Designing a minibinder against chemotaxis protein CheYIII

The target is chemotaxis protein CheYIII from Alphaproteobacteria.

Target sequence: MSQGSFERIRVLIVEDNAHMSSILRTILQGFGVRSVIETRDAADAFELMRNANPDLALVDYMLGDVDGLEFTRLIRTASDSPNKYLPIVMVSGHTDRSKVLEAINAGVNEYLAKPVRPVDLYNRLVTLIEKPRRFVKTPGYFGPDRRRRQDPRYSGPMRRISDKDGEKS

Starting binder sequence: DASNLSPEDFLRIYVALEMRVLYKSGGTDPRGEEIIDKLYEAYQEYLENGDPEELLRKFKEIMEEFYQ

Structure prediction before any mutation:
Amino acid sequence: MSQGSFERIRVLIVEDNAHMSSILRTILQGFGVRSVIETRDAADAFELMRNANPDLALVDYMLGDVDGLEFTRLIRTASDSPNKYLPIVMVSGHTDRSKVLEAINAGVNEYLAKPVRPVDLYNRLVTLIEKPRRFVKTPGYFGPDRRRRQDPRYSGPMRRISDKDGEKS
Amino acid sequence: DASNLSPEDFLRIYVALEMRVLYKSGGTDPRGEEIIDKLYEAYQEYLENGDPEELLRKFKEIMEEFYQ
Repeated sequence: MSQGSFERIRVLIVEDNAHMSSILRTILQGFGVRSVIETRDAADAFELMRNANPDLALVDYMLGDVDGLEFTRLIRTASDSPNKYLPIVMVSGHTDRSKVLEAINAGVNEYLAKPVRPVDLYNRLVTLIEKPRRFVKTPGYFGPDRRRRQDPRYSGPMRRISDKDGEKS
Repeated sequence: DASNLSPEDFLRIYVALEMRVLYKSGGTDPRGEEIIDKLYEAYQEYLENGDPEELLRKFKEIMEEFYQ
């Protein structure tokens, strides 16, 4: 964590609820973020990415006609995506594991449950900046690495990154 | 004087206090964390009921308790 690490970061908020968008903006400004760009829907967000070059996005799961998962998939897969590597934090009222897994499989970098605490958002941003996951491309997926280890066979939760390598993976 | 605080002013103060506790922890700060937890709960209730006067009242109660 370095002085001024948030001051030069441009954050896009994609949130159709104006009250929630204002809350997120106020929290970001409290971290020292100087540039916050807000939009209410995914189509406008795609165009803002072209013109404003945000460094990361906070994307609400529920965006009316195009939900946050669809927006994320478009960013990752569209041939004319302005930034296929855009760090994305999904903000959602859903906390169940299946919804979190859907977000991960859409290519979301981090997941944040509502109601949003400032410290939880802060920690997600620090993770994105200081410990970025590398991106991987497989059939049907492009996005942050979803596993600790690249082993084609897995039978459960992430295992230790071990001295026993996966040379055939 | 806290009599003119808006909910947005409350949120700004709450964020500032949370960042102070986060940045200044050379160790545990249980008093600071207790204040932050109470402010969070008050703000969460405000998000559910939309009552700015109740938020302000709770803010004053929390700050008086802490500075006793």

All structures and binding outcomes here are computed predictions, with no measurements behind them.

Q: The starting binder, our first template, has no reliable placement on the target, so the contacts of its Glu18 and Arg20 in helix 1 are unknown. What does E18A+R20E do?

A: Predicted binding is reduced. The variant cannot be placed reliably either, so no contacts explain the drop, and the template stays.

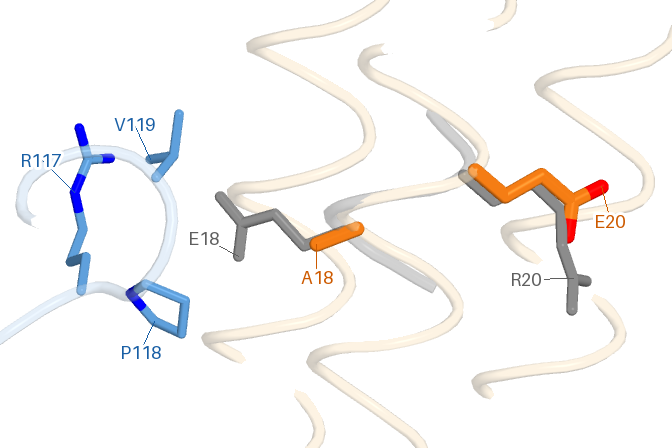
E18A+R20E near target Arg117, Pro118 and Val119, with old side chains gray, new ones orange and target residues blue. The close-ups each come from a single predicted structure, whose polar contacts are dashed; the description keeps to bonds found in a majority of the models.

Q: Binder Tyr23 in helix 1 and Tyr40 in helix 2 also have no known partners. How does Y23M+Y40E fare?

A: Predicted affinity increases greatly, and this becomes the template. Binder Met23 rests against target Tyr122, while Glu40 forms a salt bridge with target Arg117. A hydrophobic contact and a charge pair may together anchor the two helices.

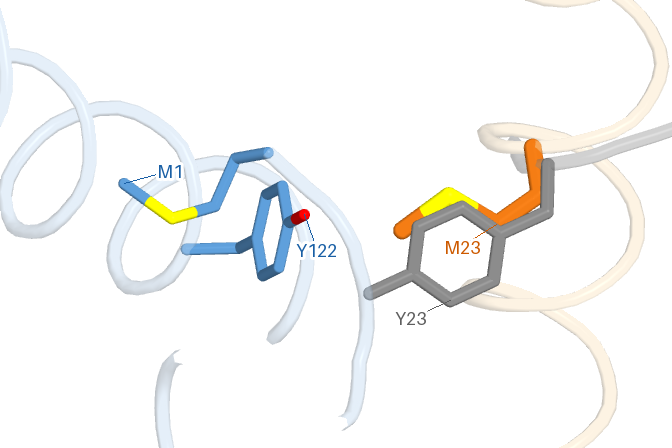
Y23M beside target Met1 and Tyr122.

Q: In binder helix 1, Leu11 lies against target Ile23 and Thr26, and Arg12 grazes Thr26. In helix 2, Gln44 just reaches target Pro115. What follows from L11Y+R12H+Q44V?

A: The predicted effect is strongly negative, and no dependable binding orientation remains. Tyrosine may be too bulky against the target helix, though any of the three mutations could contribute.

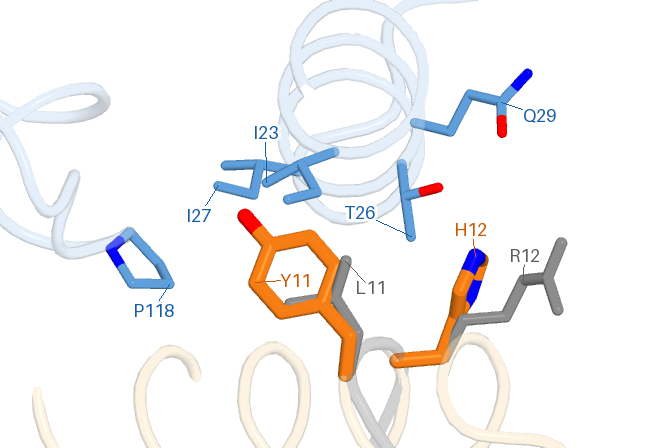
L11Y+R12H laid onto the template's pose, near target Ile23, Thr26 and Ile27.

Q: Binder Arg12 skims target Thr26, and Met23 leans on target Tyr122. What happens with R12K+M23Y?

A: Predicted affinity decreases. Binder Lys12 keeps the faint contact with Thr26, but Tyr23 hardly reaches Tyr122. In this template's orientation, flexible methionine may fit against the target ring more easily than a rigid tyrosine.

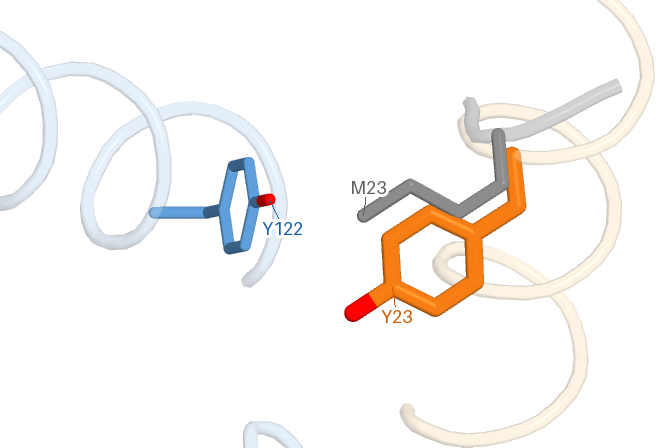
M23Y next to target Tyr122.

Q: Binder Leu11 covers target Ile23 and Thr26, with Arg12 at the edge of Thr26. What is the effect of L11Q+R12K?

A: Predicted binding is sharply reduced, leaving the binder's position uncertain. Polar glutamine may give up hydrophobic packing that this particular template relies on, although its effect cannot be separated from the lysine's.

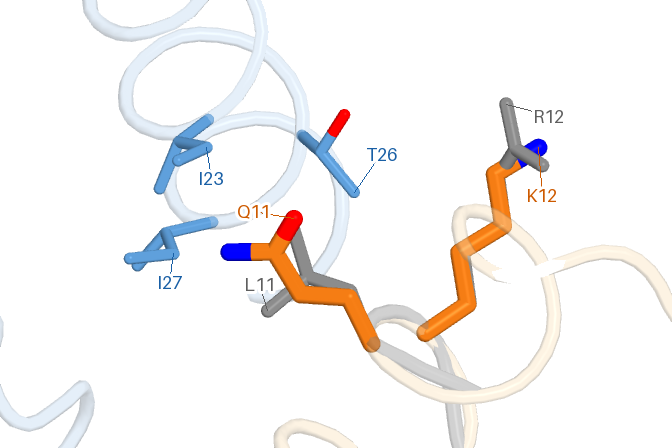
L11Q+R12K laid onto the template's pose, with target Ile23, Thr26 and Ile27.

Q: Besides binder Leu11 on target Ile23 and Thr26, Leu22 in helix 1 meets target Val119 and Tyr122, and Ile36 in helix 2 also meets Val119. How does L11T+L22Q+I36Y compare?

A: Predicted affinity decreases steeply, and no convincing complex emerges. Two leucines become polar and an isoleucine becomes a large ring, which probably disturbs hydrophobic packing on both target helices.

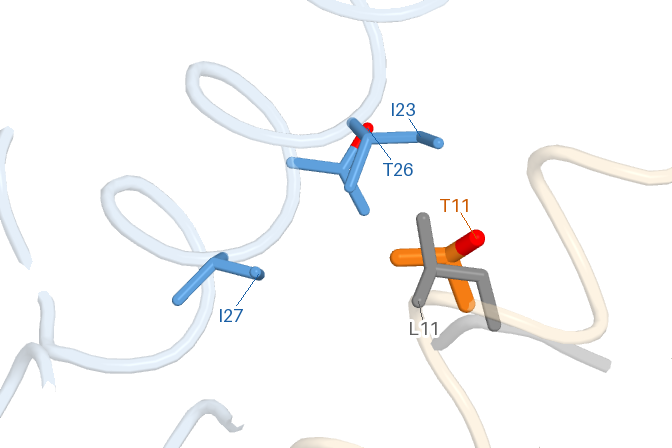
L11T beside target Ile23, Thr26 and Ile27.

Q: Binder Arg12 brushes target Thr26, while Glu40 pairs with the charge of target Arg117. What does R12K+E40Y bring?

A: The predicted effect is negative. Binder Tyr40 lies against Arg117 without a salt bridge, and Lys12 meets target Ile23. The binder shifts: its Glu8 reaches target His19 and its Met19 reaches target Ile27 and Gly30, but its Leu11, Tyr14 and Val15 leave target Thr26, Pro118 and Gly30, respectively. In this template, the gains apparently do not offset the losses.

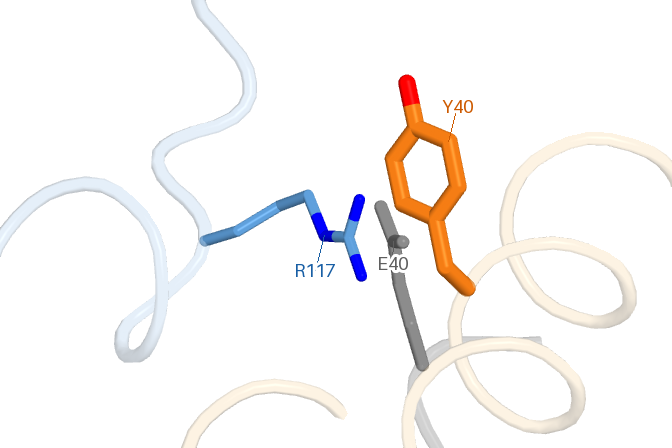
E40Y alongside target Arg117.

Q: Binder Val15 in helix 1 nestles among target Ile27, Gly30 and Pro118. Leu11 still contacts target Ile23 and Thr26, and Glu40 pairs with target Arg117. What about L11I+V15Y+E40W?

A: Predicted binding is greatly reduced, with no trustworthy placement. Tyrosine plausibly overfills the space that valine occupies, though the other mutations may share responsibility.

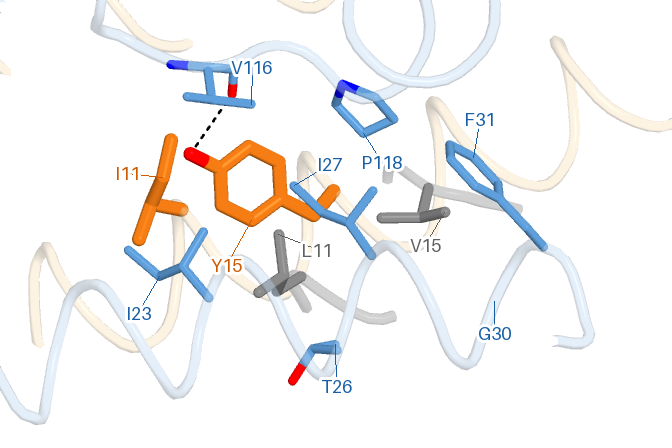
V15Y+L11I among target Ile23, Ile27, Gly30 and Pro118.

Q: Binder Met19 in helix 1 touches target Phe31 and Tyr122, and Leu11 sits on target Ile23 and Thr26. Where does L11Q+M19A lead?

A: Predicted binding is improved, and the variant becomes the template. Binder Gln11 hydrogen-bonds to target His19 while touching Ile23, and Ala19 fits against target Gly30 and Phe31. The binder shifts, bringing its Glu8 and Arg12 to target His19. Its Tyr14 and Val15 leave target Pro118 and Gly30, and its Glu18 loses a hydrogen bond to the target Val119 backbone.

Alanine may let the helix settle close to the glycine, in an orientation that suits glutamine. That could explain why L11Q fares differently here than in round 5.

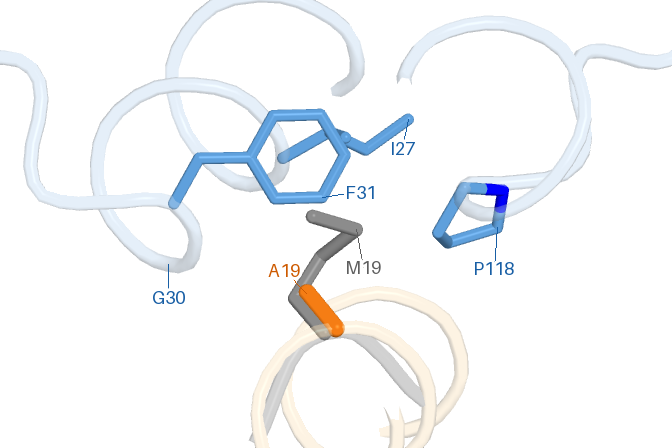
M19A near target Ile27, Gly30 and Phe31, with the earlier binder laid onto the variant's pose.

Q: Binder Val15 now contacts target Ile23, Thr26, Ile27 and Pro118, and Ala19 faces target Gly30 and Phe31. What does V15S+A19Y do?

A: The predicted effect is heavily negative, and the binder has no clear docking position. Serine probably leaves a hydrophobic hollow poorly filled, while tyrosine may crowd the target helix.

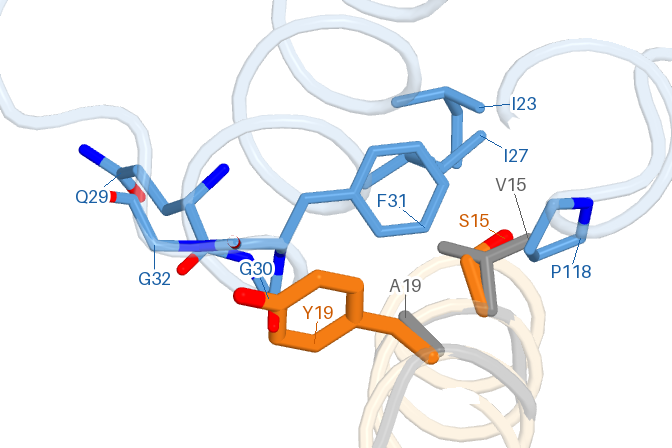
A19Y+V15S laid onto the template's pose, near target Ile27, Gly30 and Phe31.

Q: Binder Gln11 hydrogen-bonds to target His19 and touches target Ile23, while Glu18 rests on target Pro118. How does Q11S+E18W turn out?

A: There is a large decrease in predicted affinity, and the complex cannot be modelled with confidence. Serine may be too short to reach the histidine, and tryptophan too large to sit beside the proline.

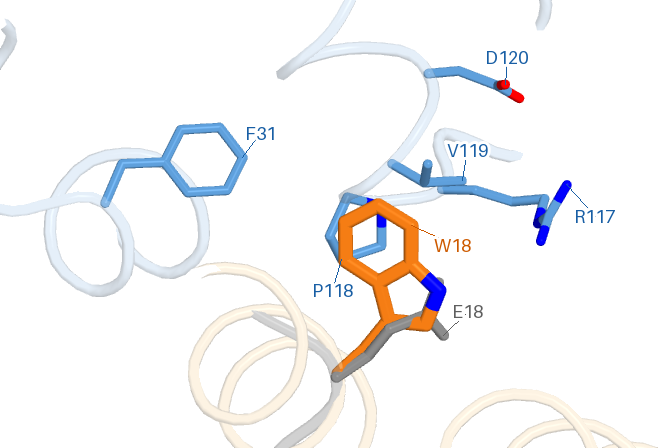
E18W laid onto the template's pose, beside target Arg117, Pro118 and Val119.

Q: Binder Arg12 hydrogen-bonds to target His19 and Ser22 and lies along target Ile23. Leu22 sits among target Phe31, Val119 and Tyr122. What comes of R12W+L22M?

A: Predicted binding is much reduced, with no reliable orientation. Tryptophan is unlikely to reproduce arginine's polar contacts, and methionine may fill the hydrophobic patch less snugly than branched leucine. Either could dominate.

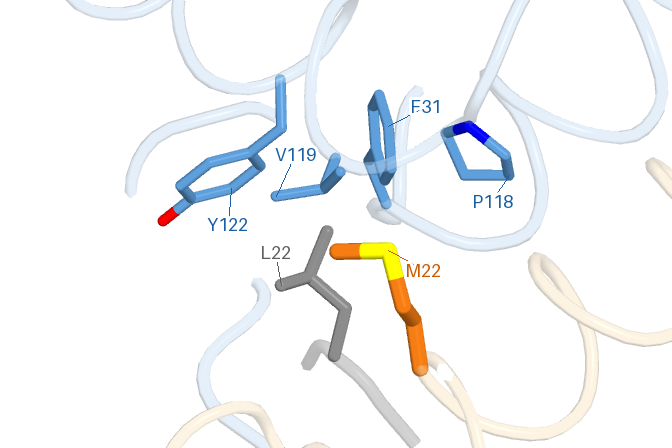
L22M among target Phe31, Val119 and Tyr122.

Q: Binder Arg12 contacts target His19, Ser22 and Ile23, Met23 touches target Phe6, Phe31 and Tyr122, and Glu40 forms its salt bridge with target Arg117. What is the result of R12K+M23Y+E40Y?

A: Predicted binding is greatly improved, making this the template. Binder Lys12 hydrogen-bonds to Ser22 and still touches Ile23. Binder Tyr23 lies against target Gln3 and Phe31 and hydrogen-bonds to target Glu7. Around target Arg117, binder Tyr40 provides packing, Tyr14 adds a hydrogen bond and Glu18 takes over the salt bridge, also regaining its bond to the target Val119 backbone.

These same mutations reduce predicted binding as pairs in rounds 4 and 7. The orientation that comes with binder Gln11 and Ala19 may be what suits them, or they may need to act as a trio.

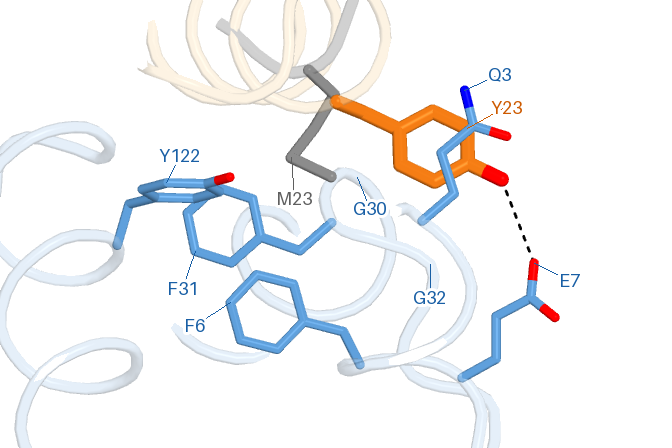
M23Y with target Gln3, Phe6, Glu7, Phe31 and Tyr122.

Q: In binder helix 1, Ala16 only grazes target Thr26, while Ala19 sits against target Ile27, Gly30 and Phe31. What happens with A16L+A19L?

A: Predicted affinity decreases sharply. Binder Leu16 still makes little contact, while Leu19 adds target Thr26 and Pro118 to alanine's partners. Binder Asp37 gains a salt bridge to target Arg117, and Tyr43 and Leu47 reach target Pro115. However, binder Tyr14 and Glu18 lose their bonds to Arg117, and Val15 leaves Thr26. The added bulk seems to lever the helix out of a better arrangement, so broader contact need not mean a better fit.

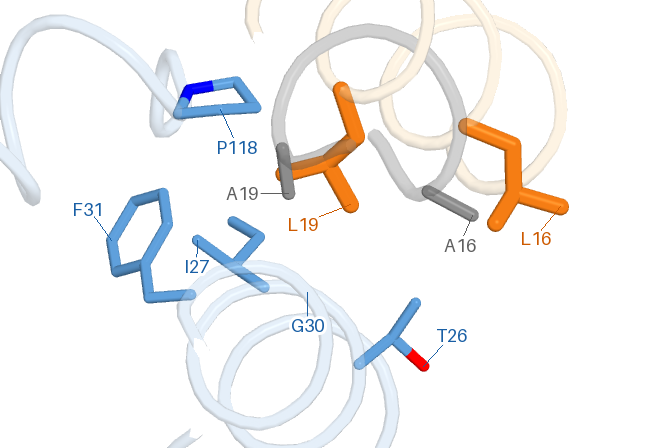
A19L+A16L facing target Thr26, Ile27, Gly30 and Phe31.

Q: Binder Lys12 contacts target Ser22 and Ile23. Tyr23 touches target Gln3 and Phe31 and hydrogen-bonds to target Glu7, while neighboring Lys24 skims Gln3. How does K12Q+Y23F+K24N fare?

A: The predicted effect is negative. Binder Gln12 hydrogen-bonds to target Ser22 and Thr26, and Asn24 remains peripheral. Binder Phe23 keeps the ring's packing and bonds to Gln3 through its backbone, but has no hydroxyl to offer Glu7. That loss is a plausible cause, though this round does not isolate it.

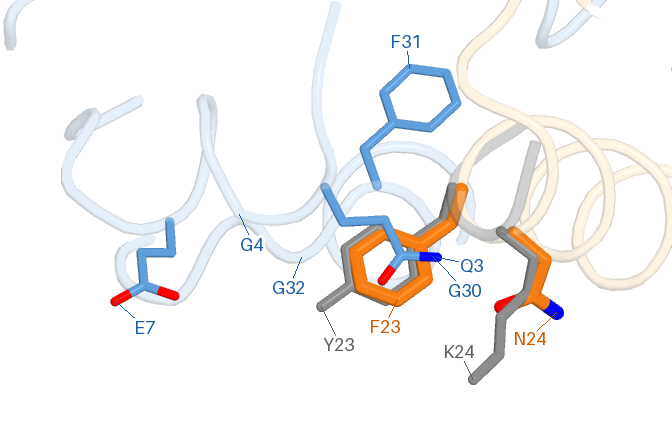
Y23F+K24N near target Gln3, Glu7 and Phe31.

Q: Binder Glu18 pairs with target Arg117, rests on Pro118 and hydrogen-bonds to the Val119 backbone. Gly32 in binder helix 2 has no consistent target contact. What does E18M+G32A do?

A: Predicted binding is strongly reduced. Binder Met18 retains only the contact with Pro118, and binder Tyr14 and Tyr40 both lose their hold on Arg117, although Tyr23 gains contact with target Gly32. The glutamate's carboxylate probably organizes this polar network, but an effect of G32A on the binder's own fold cannot be excluded.

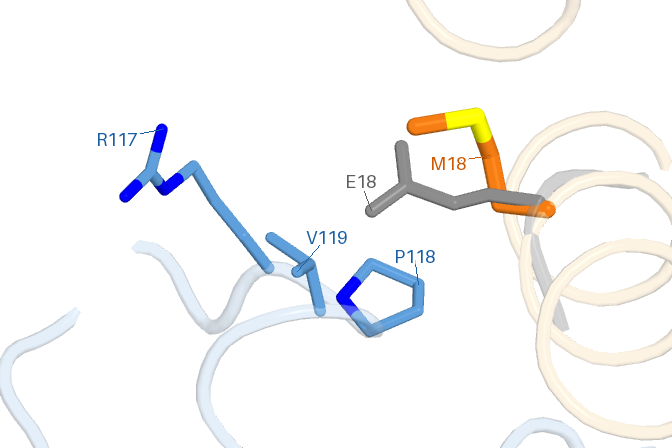
E18M beside target Arg117, Pro118 and Val119.

The best design overall is the template from round 13. It differs from the start by L11Q+R12K+M19A, with greatly improved predicted binding and a confidently modelled interface.

Final binder sequence: DASNLSPEDFQKIYVALEARVLYKSGGTDPRGEEIIDKLYEAYQEYLENGDPEELLRKFKEIMEEFYQ

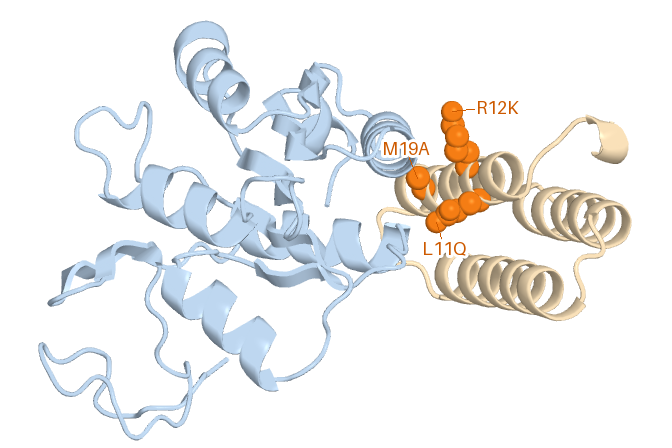
The whole final complex, with the target pale blue, the binder pale orange and side chains that differ from the start as orange spheres.

The predictions favor a binder whose first helix presents a compact hydrophobic center: Val15 against target Ile23, Thr26, Ile27 and Pro118, a small Ala19 over target Gly30 and Phe31, and Leu22 among target Phe31, Pro118, Val119 and Tyr122.

Polar groups are favored around that center. At one end, binder Glu8 and Gln11 meet target His19, and Lys12 hydrogen-bonds to target Ser22. At the other, binder Tyr23 offers a ring to target Phe31 and a hydroxyl to target Glu7, while the backbone of binder Gly26 bonds to target Met1 and Tyr122. Target Arg117 is best served by an acidic binder Glu18, supported by Tyr14 and Tyr40.

The predictions argue against aromatic bulk at binder positions 11, 12, 15, 18 and 19, leucines at 16 and 19 together, polar replacements at 15 or 22, and removing the charge at 18. Every round combines mutations, so these preferences are inferences, and each side chain is best judged together with its neighbors.